The target is orotidine 5'-phosphate decarboxylase from Williamsoniiplasma, an enzyme of pyrimidine biosynthesis. The site is a patch of loops, helices and strands, and the binder is a 118-residue nanobody. All structures and binding outcomes here are computer predictions, with nothing measured in the lab.

Target sequence: MKSKPIIALDFSNQKDLDHFLNQFKNEKLFLKVGLELFVKFGSNIITQLKNQGHQIFIDLKLHDIPNTVENAFTNLIELNPDIITVHAAGGVDMLKNLRQIIDEHQASTKIFAVTILTSINNEVLSEQWKVNKTVEQQVLDFAQIAKSAQLDGVVCSVGEVEQIKQKFGSDFLCLTPGIRNHLKHSDQKRVATIQEAKQAKSDFIVVGREITKSSKPYETYLEIKKVWEENE

Starting nanobody: QVKLEESGGGLVQAGGSLRLSCAASGSTLYGFGVGWFRQAPGKEREFVADISVYKDSTYYADSVKGRFTIYRDNYKNTVYLQMNSLKPEDTAVYYCNALDAMTDREYWGQGTQVTVSS

Co-folded model of the target and the binder:
């Protein structure tokens, strides 16, 4: 059974968020709350959305010294999220106790690591970070850190899923954006992008502006969900 | 900050060829879906071609299939559109579009004019 497509919320005020969600009526969604939304509304937005019956992906990409990350993570676990992100760049010592925190709280939360931000190209990596690796090699090394720390998986592009699964096993999860933002005539492209995520064996897909900027967000979501969930 | 710069446009006779380039700075195109769109005067912008992060799979609008080829060169951080057998109907401003699959952020170039004379 595939997980529901995750909707990346990109609203900056409560009115627009409420208007968007009201278009889905009683549908129970899987919603991503990122840094901007969390900074704006705090943990109350998580509690609100959970109380409405939604699954929640808290995408804060935690990155700090280990004690700070562990304390922040504990506070987030108390909100009963389904997914939390951390940065693999923090290293094993930052990550190694997070599984224990989940177990102590009897939580079902999955932990995903972010590897390389797309703003980091080979030039930044070699010239500014002074790392003697390609971006592709560094992504795999960060995924190894996540695996060593017993995280559930990584956030990656669809193009990276097969390589990650081959190296770390099919049970190591990949969370991918599966949907391209589009102009009016790109519906076939959207379907093809979903099929590529399925062929690569992505475990979770995240869809953003394709849904949130749609004139009919609920119908758009249902079309995406249908294609994603076929073959079950 | 991703910046896209198109080049390679110009005036060409019907039946001729041009190669457009979309070069990126500020980020690698490694994790991006990249495509070309075009807009003729008085018309809406339309999809032309794109290339996926997944195995460099390509997709083409029916109107250009068989005549245009999209491909990327990750070493040069550039995506190309080879346009063959050009027709007057291909006259438009061509825009490069890059979608960061990780952040869902979209970037557009400034466009390059292609004019096909009969």
């Amino acid at each position: 059974m595939k997980s529901k497509p995750i909707i990346a919320l990109d609203f900056s005020n409560q009115k627009d968020l409420d208007h968007f969600l009201n278009q889905f009526k009683n549908e129970k969604l899987f919603l991503k709350v990122g840094l901007e939304l969390f900074v704006k509304f705090g943990s109350n937005i998580i509690t609100q959305l959970k109380n409405q019956g939604h699954q929640i992906f808290i995408d804060l990409k935690l990155h700090d010294i280990p004690n700070t990350v562990e304390n922040a993570f504990t506070n987030l676990i108390e909100l009963n999220p389904d997914i939390i992100t951390v940065h693999a760049a923090g290293g094993v010592d930052m990550l190694k106790n997070l599984r224990q925190i989940i177990d102590e709280h009897q939580a079902s939360t999955k932990i995903f690591a972010v590897t390389i931000l797309t703003s980091i190209n080979n030039e930044v990596l070699s010239e500014q970070w002074k790392v003697n690796k390609t971006v592709e090699q560094q992504v795999l090394d960060f995924a190894q850190i996540a695996k060593s720390a017993q995280l559930d998986g990584v956030v990656c592009s669809v193009g990276e899923v097969e390589q990650i699964k081959q190296k770390f096993g099919s049970d190591f999860l990949c969370l991918t954006p599966g949907i391209r933002n589009h102009l009016k005539h790109s519906d076939q492209k959207r379907v093809a992008t979903i099929q590529e995520a399925k062929q690569a064996k992505s475990d979770f897909i995240v869809v953003g502006r394709e849904i949130t900027k749609s004139s009919k967000p609920y119908e758009t979501y249902l079309e995406i969900k249908k294609v994603w969930e076929e073959n079950e | 900050q991703v910046k896209l710069e198109e080049s390679g446009g110009g005036l060409v006779q019907a039946g001729g060829s041009l190669r457009l380039s979309c070069a990126a700075s500020g980020s690698t195109l490694y994790g991006f879906g990249v495509g070309w769109f075009r807009q003729a005067p008085g018309k809406e912008r339309e999809f032309v071609a794109d290339i996926s992060v997944y195995k460099d799979s390509t997709y083409y609008a029916d109107s250009v299939k068989g005549r245009f080829t999209i491909y990327r060169d990750n070493y040069k951080n550039t995506v190309y559109l080879q346009m063959n057998s050009l027709k007057p109907e291909d006259t438009a401003v061509y825009y490069c579009n890059a979608l960061d699959a990780m952040t869902d952020r979209e970037y557009w170039g400034q466009g390059t004019q292609v004019t096909v004379s009969s």

Residues are numbered sequentially along each chain, with no antibody numbering scheme. Mutations are always in the binder, and each set is made on the working design, the best so far.

## Two tyrosines and an aspartate

Does Tyr54Trp + Tyr59Phe + Asp104Glu reduce the binder's affinity for the target? Yes, predicted affinity falls sharply. In CDR2, Tyr54 lies against the target's Val158, Glu196, Gln199 and Ala200 and hydrogen-bonds to its Glu162, while Tyr59 hydrogen-bonds to that same Glu196. In CDR3, Asp104 bonds to the backbone of the target's Arg209.

These mild-looking swaps remove two hydroxyls and lengthen an acid, which may spoil all three bonds. No reliable pose emerges, so we keep the starting design.

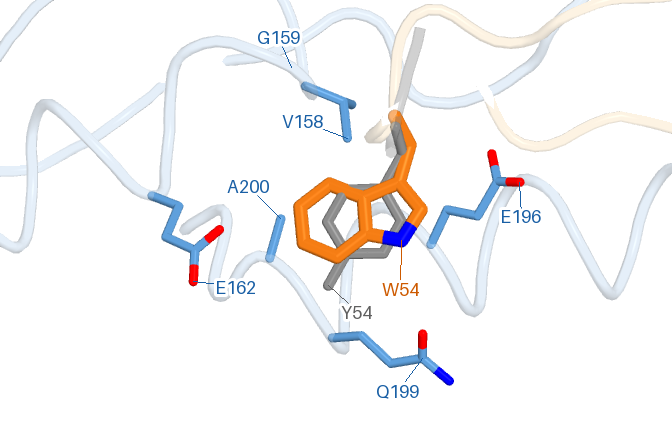
Tyr54Trp near the target's Val158, Glu162 and Glu196, with the old side chain gray, the new one orange and target residues blue. Each close-up shows one of several predicted models, with close polar atoms joined by dashes; the text goes by what most predictions agree on, which may be fewer bonds.

## Two glycines and an amide

Would you expect Val53Gly + Ala101Gly + Asp104Asn to loosen this binder's hold? Yes, the modelled hold is far looser, with no dependable placement. Val53 and Ala101 only graze the target's Gly159 and Pro177, respectively. Glycines may make CDR2 and CDR3 floppier, while Asn104 removes a negative charge near the target's Arg209.

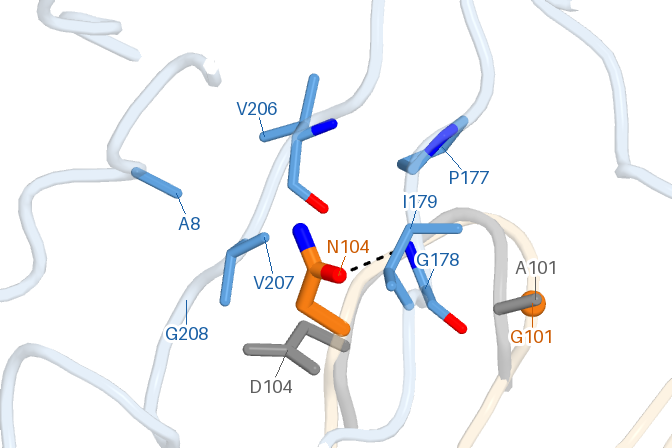
Asp104Asn and Ala101Gly near the target's Pro177, Gly178 and Gly208.

## One mutation in each loop

Does Gly31Asn + Ser57Asn + Arg105Glu do anything to binding at all? Yes, it strengthens predicted binding. Arg105 in CDR3 sits near the target's Arg209, positive against positive, and Glu105 turns that repulsion into a salt bridge. In CDR1, Asn31 adds a hydrogen bond to the target's Ser157 where glycine had no steady contact. Position 57 brushes the target's Glu196 either way.

The pose shifts, and either new bond could explain the gain. This becomes the working design.

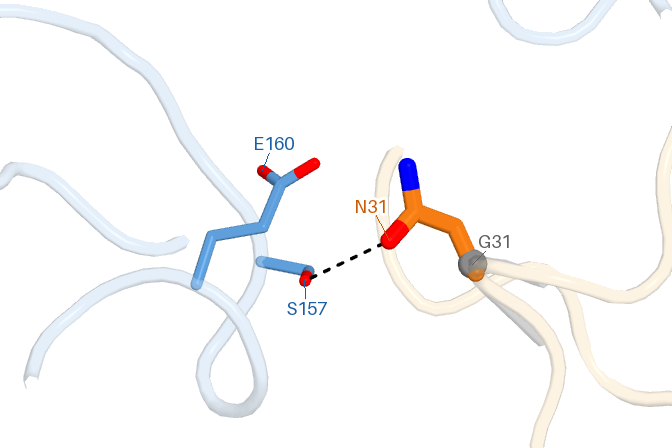
Gly31Asn beside the target's Ser157 and Glu160.

## Along CDR2

Does Val53Leu + Lys55Asn + Asn57Lys reduce affinity? Yes, computed affinity drops steeply. Lys55's salt bridge with the target's Glu162 becomes a neutral hydrogen bond, and Lys57 finds no steady partner. Leu53 now rests on the target's Val158, but the binder's Tyr54 loses that contact, so the extra bulk may just displace a neighbor.

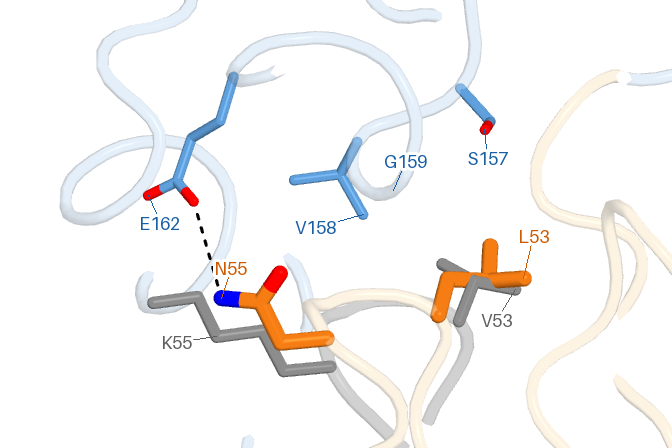
Val53Leu and Lys55Asn near the target's Val158, Gly159 and Glu162.

## Histidine in CDR1

Would you expect Asn31His + Val53Ile + Asn57Ser to loosen the hold? Yes, it loosens in the prediction. His31 gives up the bond to the target's Ser157, instead touching its Thr118 and bonding to its Glu160. Ile53 and Ser57 remain marginal contacts. The pose moves, and the binder's Tyr30 and Asp50 lose the target's Val135 and Arg190, respectively, which may outweigh the new contacts.

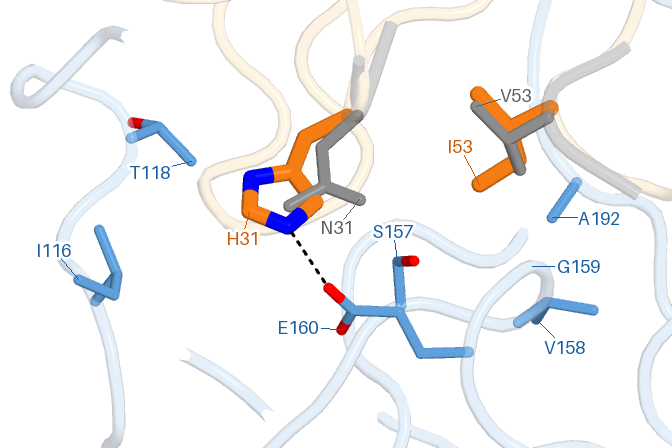
Asn31His and Val53Ile near the target's Thr118, Ser157 and Glu160.

## The CDR2 rings

Does Tyr54Gly + Lys55Arg + Tyr59Ser do anything to binding? Yes, it greatly weakens predicted binding, leaving no trustworthy pose. Arginine keeps the charge facing the target's Glu162, but both aromatic rings disappear. Glycine cannot replace Tyr54's broad packing, and serine is probably too short for Tyr59's bond to the target's Glu196.

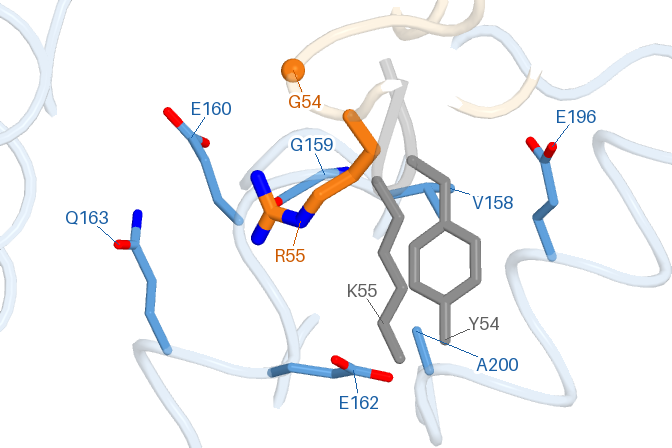
Tyr54Gly and Lys55Arg laid onto the earlier design's pose, near the target's Val158, Glu162 and Glu196.

## Across CDR1 and CDR2

Does Tyr30Asp + Asn31Leu + Tyr54Ala reduce affinity? Yes, modelled affinity is much lower. Tyr30 lies on the target's Val135, Glu136 and Glu160, an acidic neighborhood where Asp30 makes no steady contact. Leu31 touches the target's Thr118 but cannot supply asparagine's hydrogen bond, and Ala54 keeps only the target's Glu196.

The binder shifts toward the target's His182 and His185, while its own Asp104 loses a salt bridge with the target's Arg180.

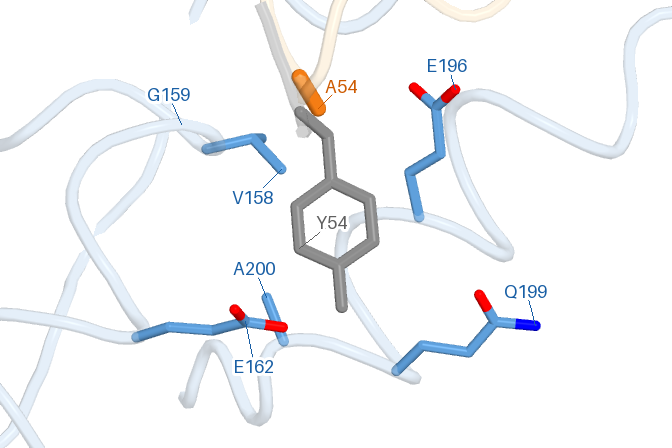
Tyr54Ala among the target's Val158, Glu162, Glu196, Gln199 and Ala200.

## CDR1 and the methionine

Would you expect Leu29Phe + Tyr30Arg + Met102Ala to loosen the hold? Yes, the computed hold weakens. Position 29 has no steady contact either way, and Arg30 retains only the target's Glu136. In CDR3, Met102 nestles against the target's Thr118, Val155, Cys156, Ser157 and Pro177. Alanine hardly reaches this pocket, a plausible cost in nonpolar packing.

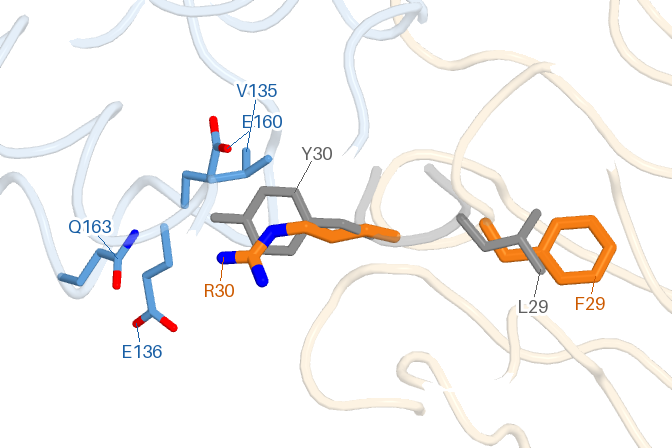
Tyr30Arg and Leu29Phe near the target's Val135, Glu136 and Glu160.

## Moving a negative charge

Does Tyr30Leu + Tyr54Asp + Asp104Asn do anything to binding? Yes, predicted binding is far weaker, and the pose is unresolved. Leu30 cannot make tyrosine's bond to the target's Glu160. Asp54 would put an acid near the target's Glu162 and Glu196, while Asn104 removes the charge paired with its Arg180. Both charge changes run against the local chemistry.

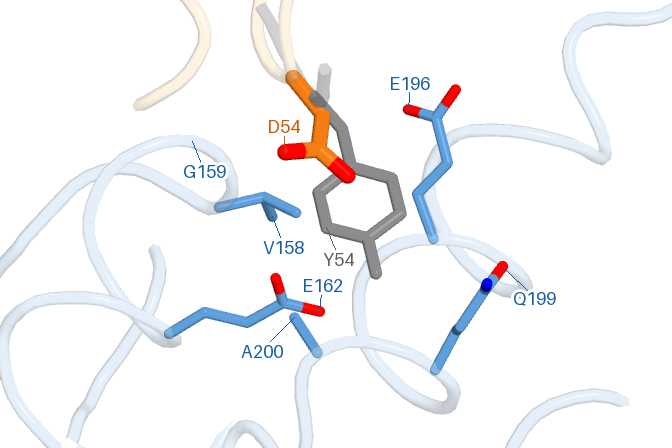
Tyr54Asp laid onto the earlier design's pose, near the target's Glu162 and Glu196.

## Threonine in CDR3

Does Gly26Asp + Ala101Met + Asp104Thr reduce affinity? Yes, affinity is predicted to decrease. Asp26 in CDR1 and Met101 in CDR3 only skim the target, like the residues they replace. Thr104 loses the salt bridge to the target's Arg180 and the hydrogen bonds to its Arg209, and the pose shifts. Those lost bonds are the likeliest cost.

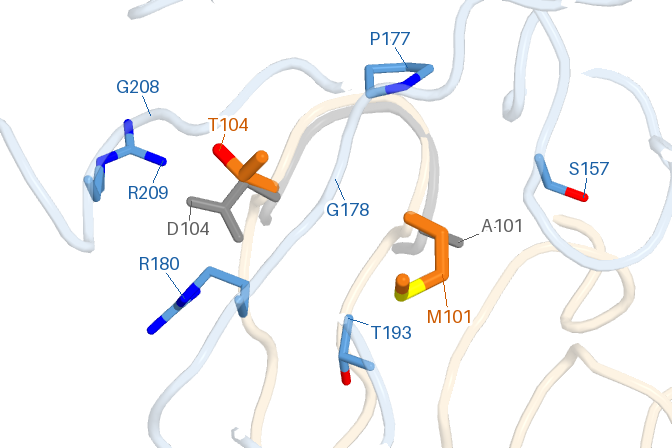
Asp104Thr and Ala101Met near the target's Pro177, Arg180 and Arg209.

## Hydroxyls and an arginine

Would you expect Val53Thr + Asn57Ser + Glu105Arg to loosen the hold? Yes, the model gives a looser hold. Thr53 gains a hydrogen bond to the backbone of the target's Gly159, and Ser57 changes little. But Arg105 again faces the target's Arg209, and the backbone of the binder's Asp104 loses its bond to that residue. This supports a role for charge at 105, without isolating it.

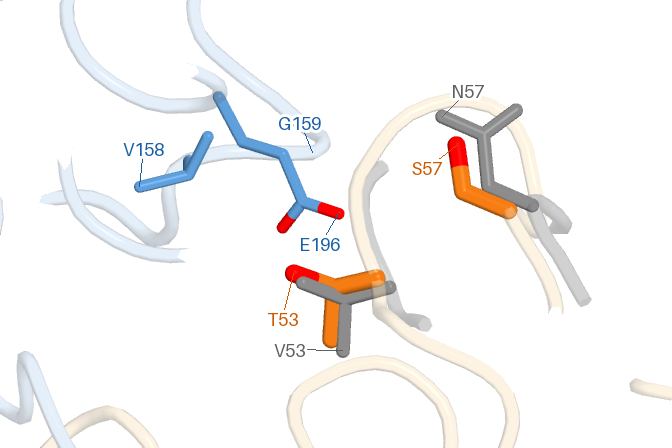
Val53Thr and Asn57Ser near the target's Val158, Gly159 and Glu196.

## Tryptophan in CDR2

Does Gly26Asn + Tyr59Trp + Leu99Ile do anything to binding? Yes, modelled binding gets stronger. Trp59 trades a hydrogen bond with the target's Glu196 for packing along its Lys189, Arg190 and Val191, where long side chains offer a ring plenty of surface. In CDR3, position 99 moves from the target's Arg180 and Arg190 to its Lys184. Asn26 stays peripheral.

The framework joins in, with Phe47 on the target's Asp187 and Asp62 pairing with its Lys189. That wider grip may explain the gain, and all three mutations enter the working design.

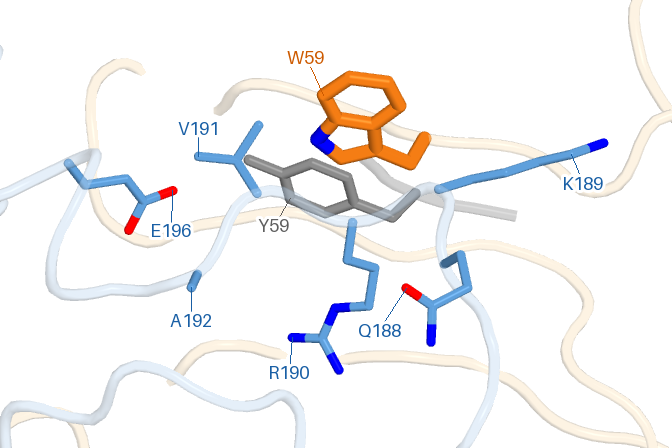
Tyr59Trp beside the target's Lys189, Arg190, Val191 and Glu196.

## Three larger side chains

Does Asn31His + Lys55Arg + Met102Trp reduce affinity? Yes, predicted affinity falls a long way. Arg55 keeps the salt bridge with the target's Glu162, and His31 keeps a bond to its Glu160 but loses its Ser157. Trp102 reaches the target's Ile116, yet loses its Val155 and Ser157 and a backbone bond with its Gly178.

The pose shifts, and the framework's Phe37 and Phe47 lose the target's His185 and Asp187. A rigid ring may fit the pocket less well than flexible methionine.

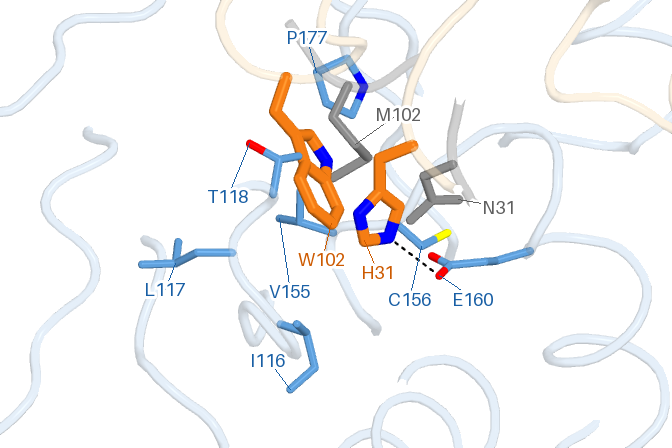
Met102Trp and Asn31His near the target's Ile116, Thr118, Glu160 and Pro177.

## Three smaller side chains

Would you expect Tyr30Ser + Ser52Ala + Trp59Tyr to loosen the hold? No, the predicted hold tightens. Ser30 gives up tyrosine's contacts, Ala52 in CDR2 loses a hydrogen bond to the target's Glu196, and Asn31 loses its bonds to the target's Ser157 and Glu160. Tyr59 still lies on the target's Lys189 and Arg190, and the binder's Phe37 gains the target's Gln188.

These contacts don't explain the improvement, but they suggest that the CDR1 bonds are dispensable. This is the new working design.

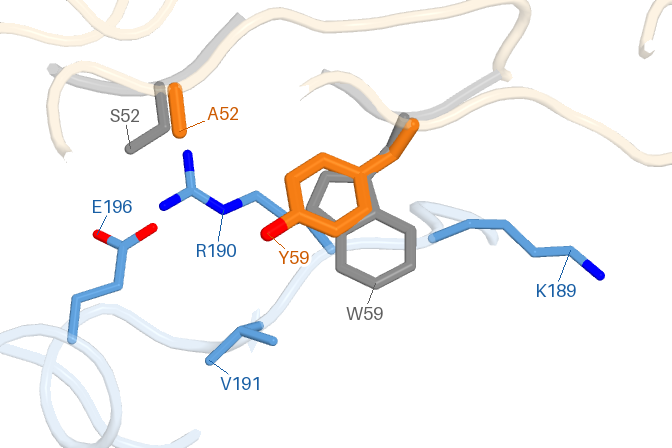
Trp59Tyr and Ser52Ala near the target's Lys189, Arg190 and Glu196.

## Rearranging acids

Does Asp50Ser + Asp100Glu + Thr103Asp do anything to binding? Yes, computed binding weakens drastically, with no credible pose. Asp50, at the start of CDR2, bonds to the target's Gln188 and rests against its Arg190, and serine has less reach and no charge. In CDR3, Glu100 lengthens a side chain already against the target's Thr118, while Asp103 adds charge at a glancing contact. Any of these could be responsible.

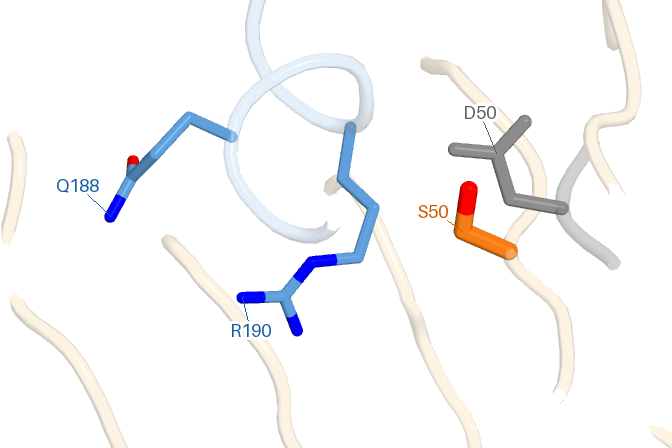
Asp50Ser beside the target's Gln188 and Arg190.

## Polar swaps in three loops

Does Ser27Asp + Tyr54Asn + Asp100Glu reduce affinity? Yes, expected affinity is far lower, and the binder has no convincing placement. Ser27 in CDR1 only brushes the target's Asn121. Asn54 can hydrogen-bond but lacks tyrosine's reach and flat surface, and Glu100 may crowd the target's Thr118.

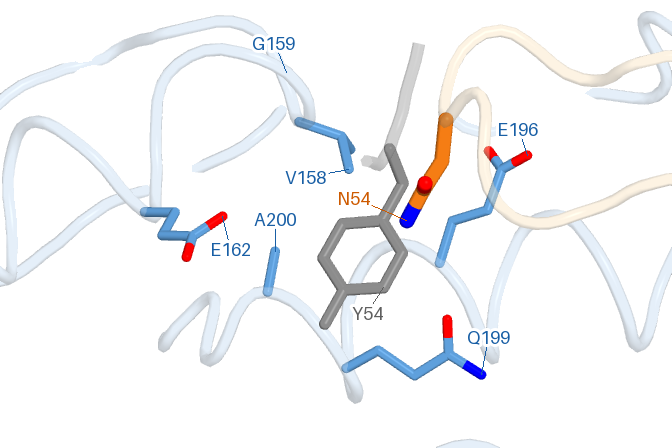
Tyr54Asn near the target's Glu162, Glu196, Gln199 and Ala200.

## Aspartate, histidine and proline

Would you expect Tyr54Asp + Tyr59His + Asp104Pro to loosen the hold? Yes, the predicted hold loosens greatly, and no clear pose remains. Asp54 would again face target glutamates, and His59 offers the target's Lys189 and Arg190 a smaller ring. Pro104 removes the charge that now pairs with the target's Arg180 and Lys184, and it constrains the CDR3 backbone.

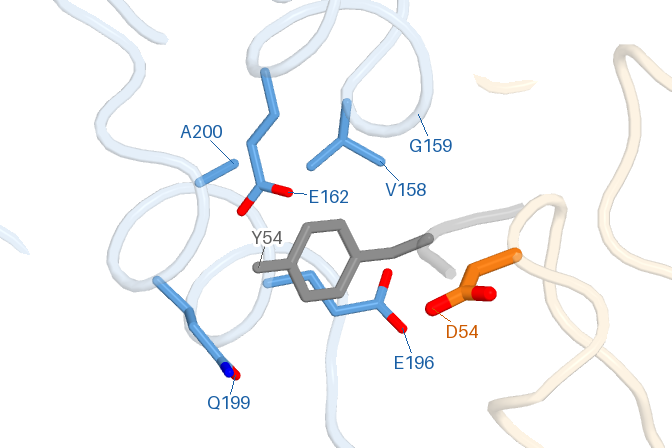
Tyr54Asp laid onto the earlier design's pose, near the target's Glu162, Glu196 and Gln199.

## What this target wants

The best design carries Gly26Asn + Tyr30Ser + Gly31Asn + Ser52Ala + Ser57Asn + Leu99Ile + Arg105Glu. It is predicted to bind far better than the start, with a confidently modelled interface.

Final nanobody: QVKLEESGGGLVQAGGSLRLSCAASNSTLSNFGVGWFRQAPGKEREFVADIAVYKDNTYYADSVKGRFTIYRDNYKNTVYLQMNSLKPEDTAVYYCNAIDAMTDEEYWGQGTQVTVSS

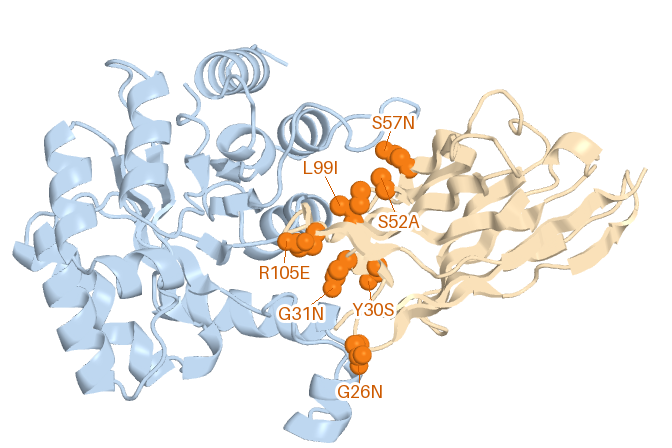
The whole final complex, with the target pale blue, the binder pale orange and side chains that differ from the start as orange spheres.

Mutations always came in threes, so the advice for each position is an inference. In CDR3, the predictions favor methionine at 102, filling the pocket by the target's Val155 and Pro177, and aspartate at 100 against its Thr118. They also favor acids facing basic residues: Asp104 for the target's Arg180 and Lys184, and Glu105 for its Arg209.

In CDR2, they favor tyrosine at 54, which both packs and bonds to the target's Glu162. Every design that replaces it fares far worse. Position 59 suits tyrosine or tryptophan along the target's Lys189 and Arg190. Asp50, Val53 and Lys55 also look worth keeping.

The binder's Phe37, Phe47, Asp62, Ile99, Glu106 and Trp108 complete the interface along the target's loop from Lys184 to Lys189, while CDR1 appears to matter less. The predictions argue against a positive charge at 105, an acid at 54, a much smaller or bulkier residue at 102, and any of the tested replacements for Asp104, even glutamate.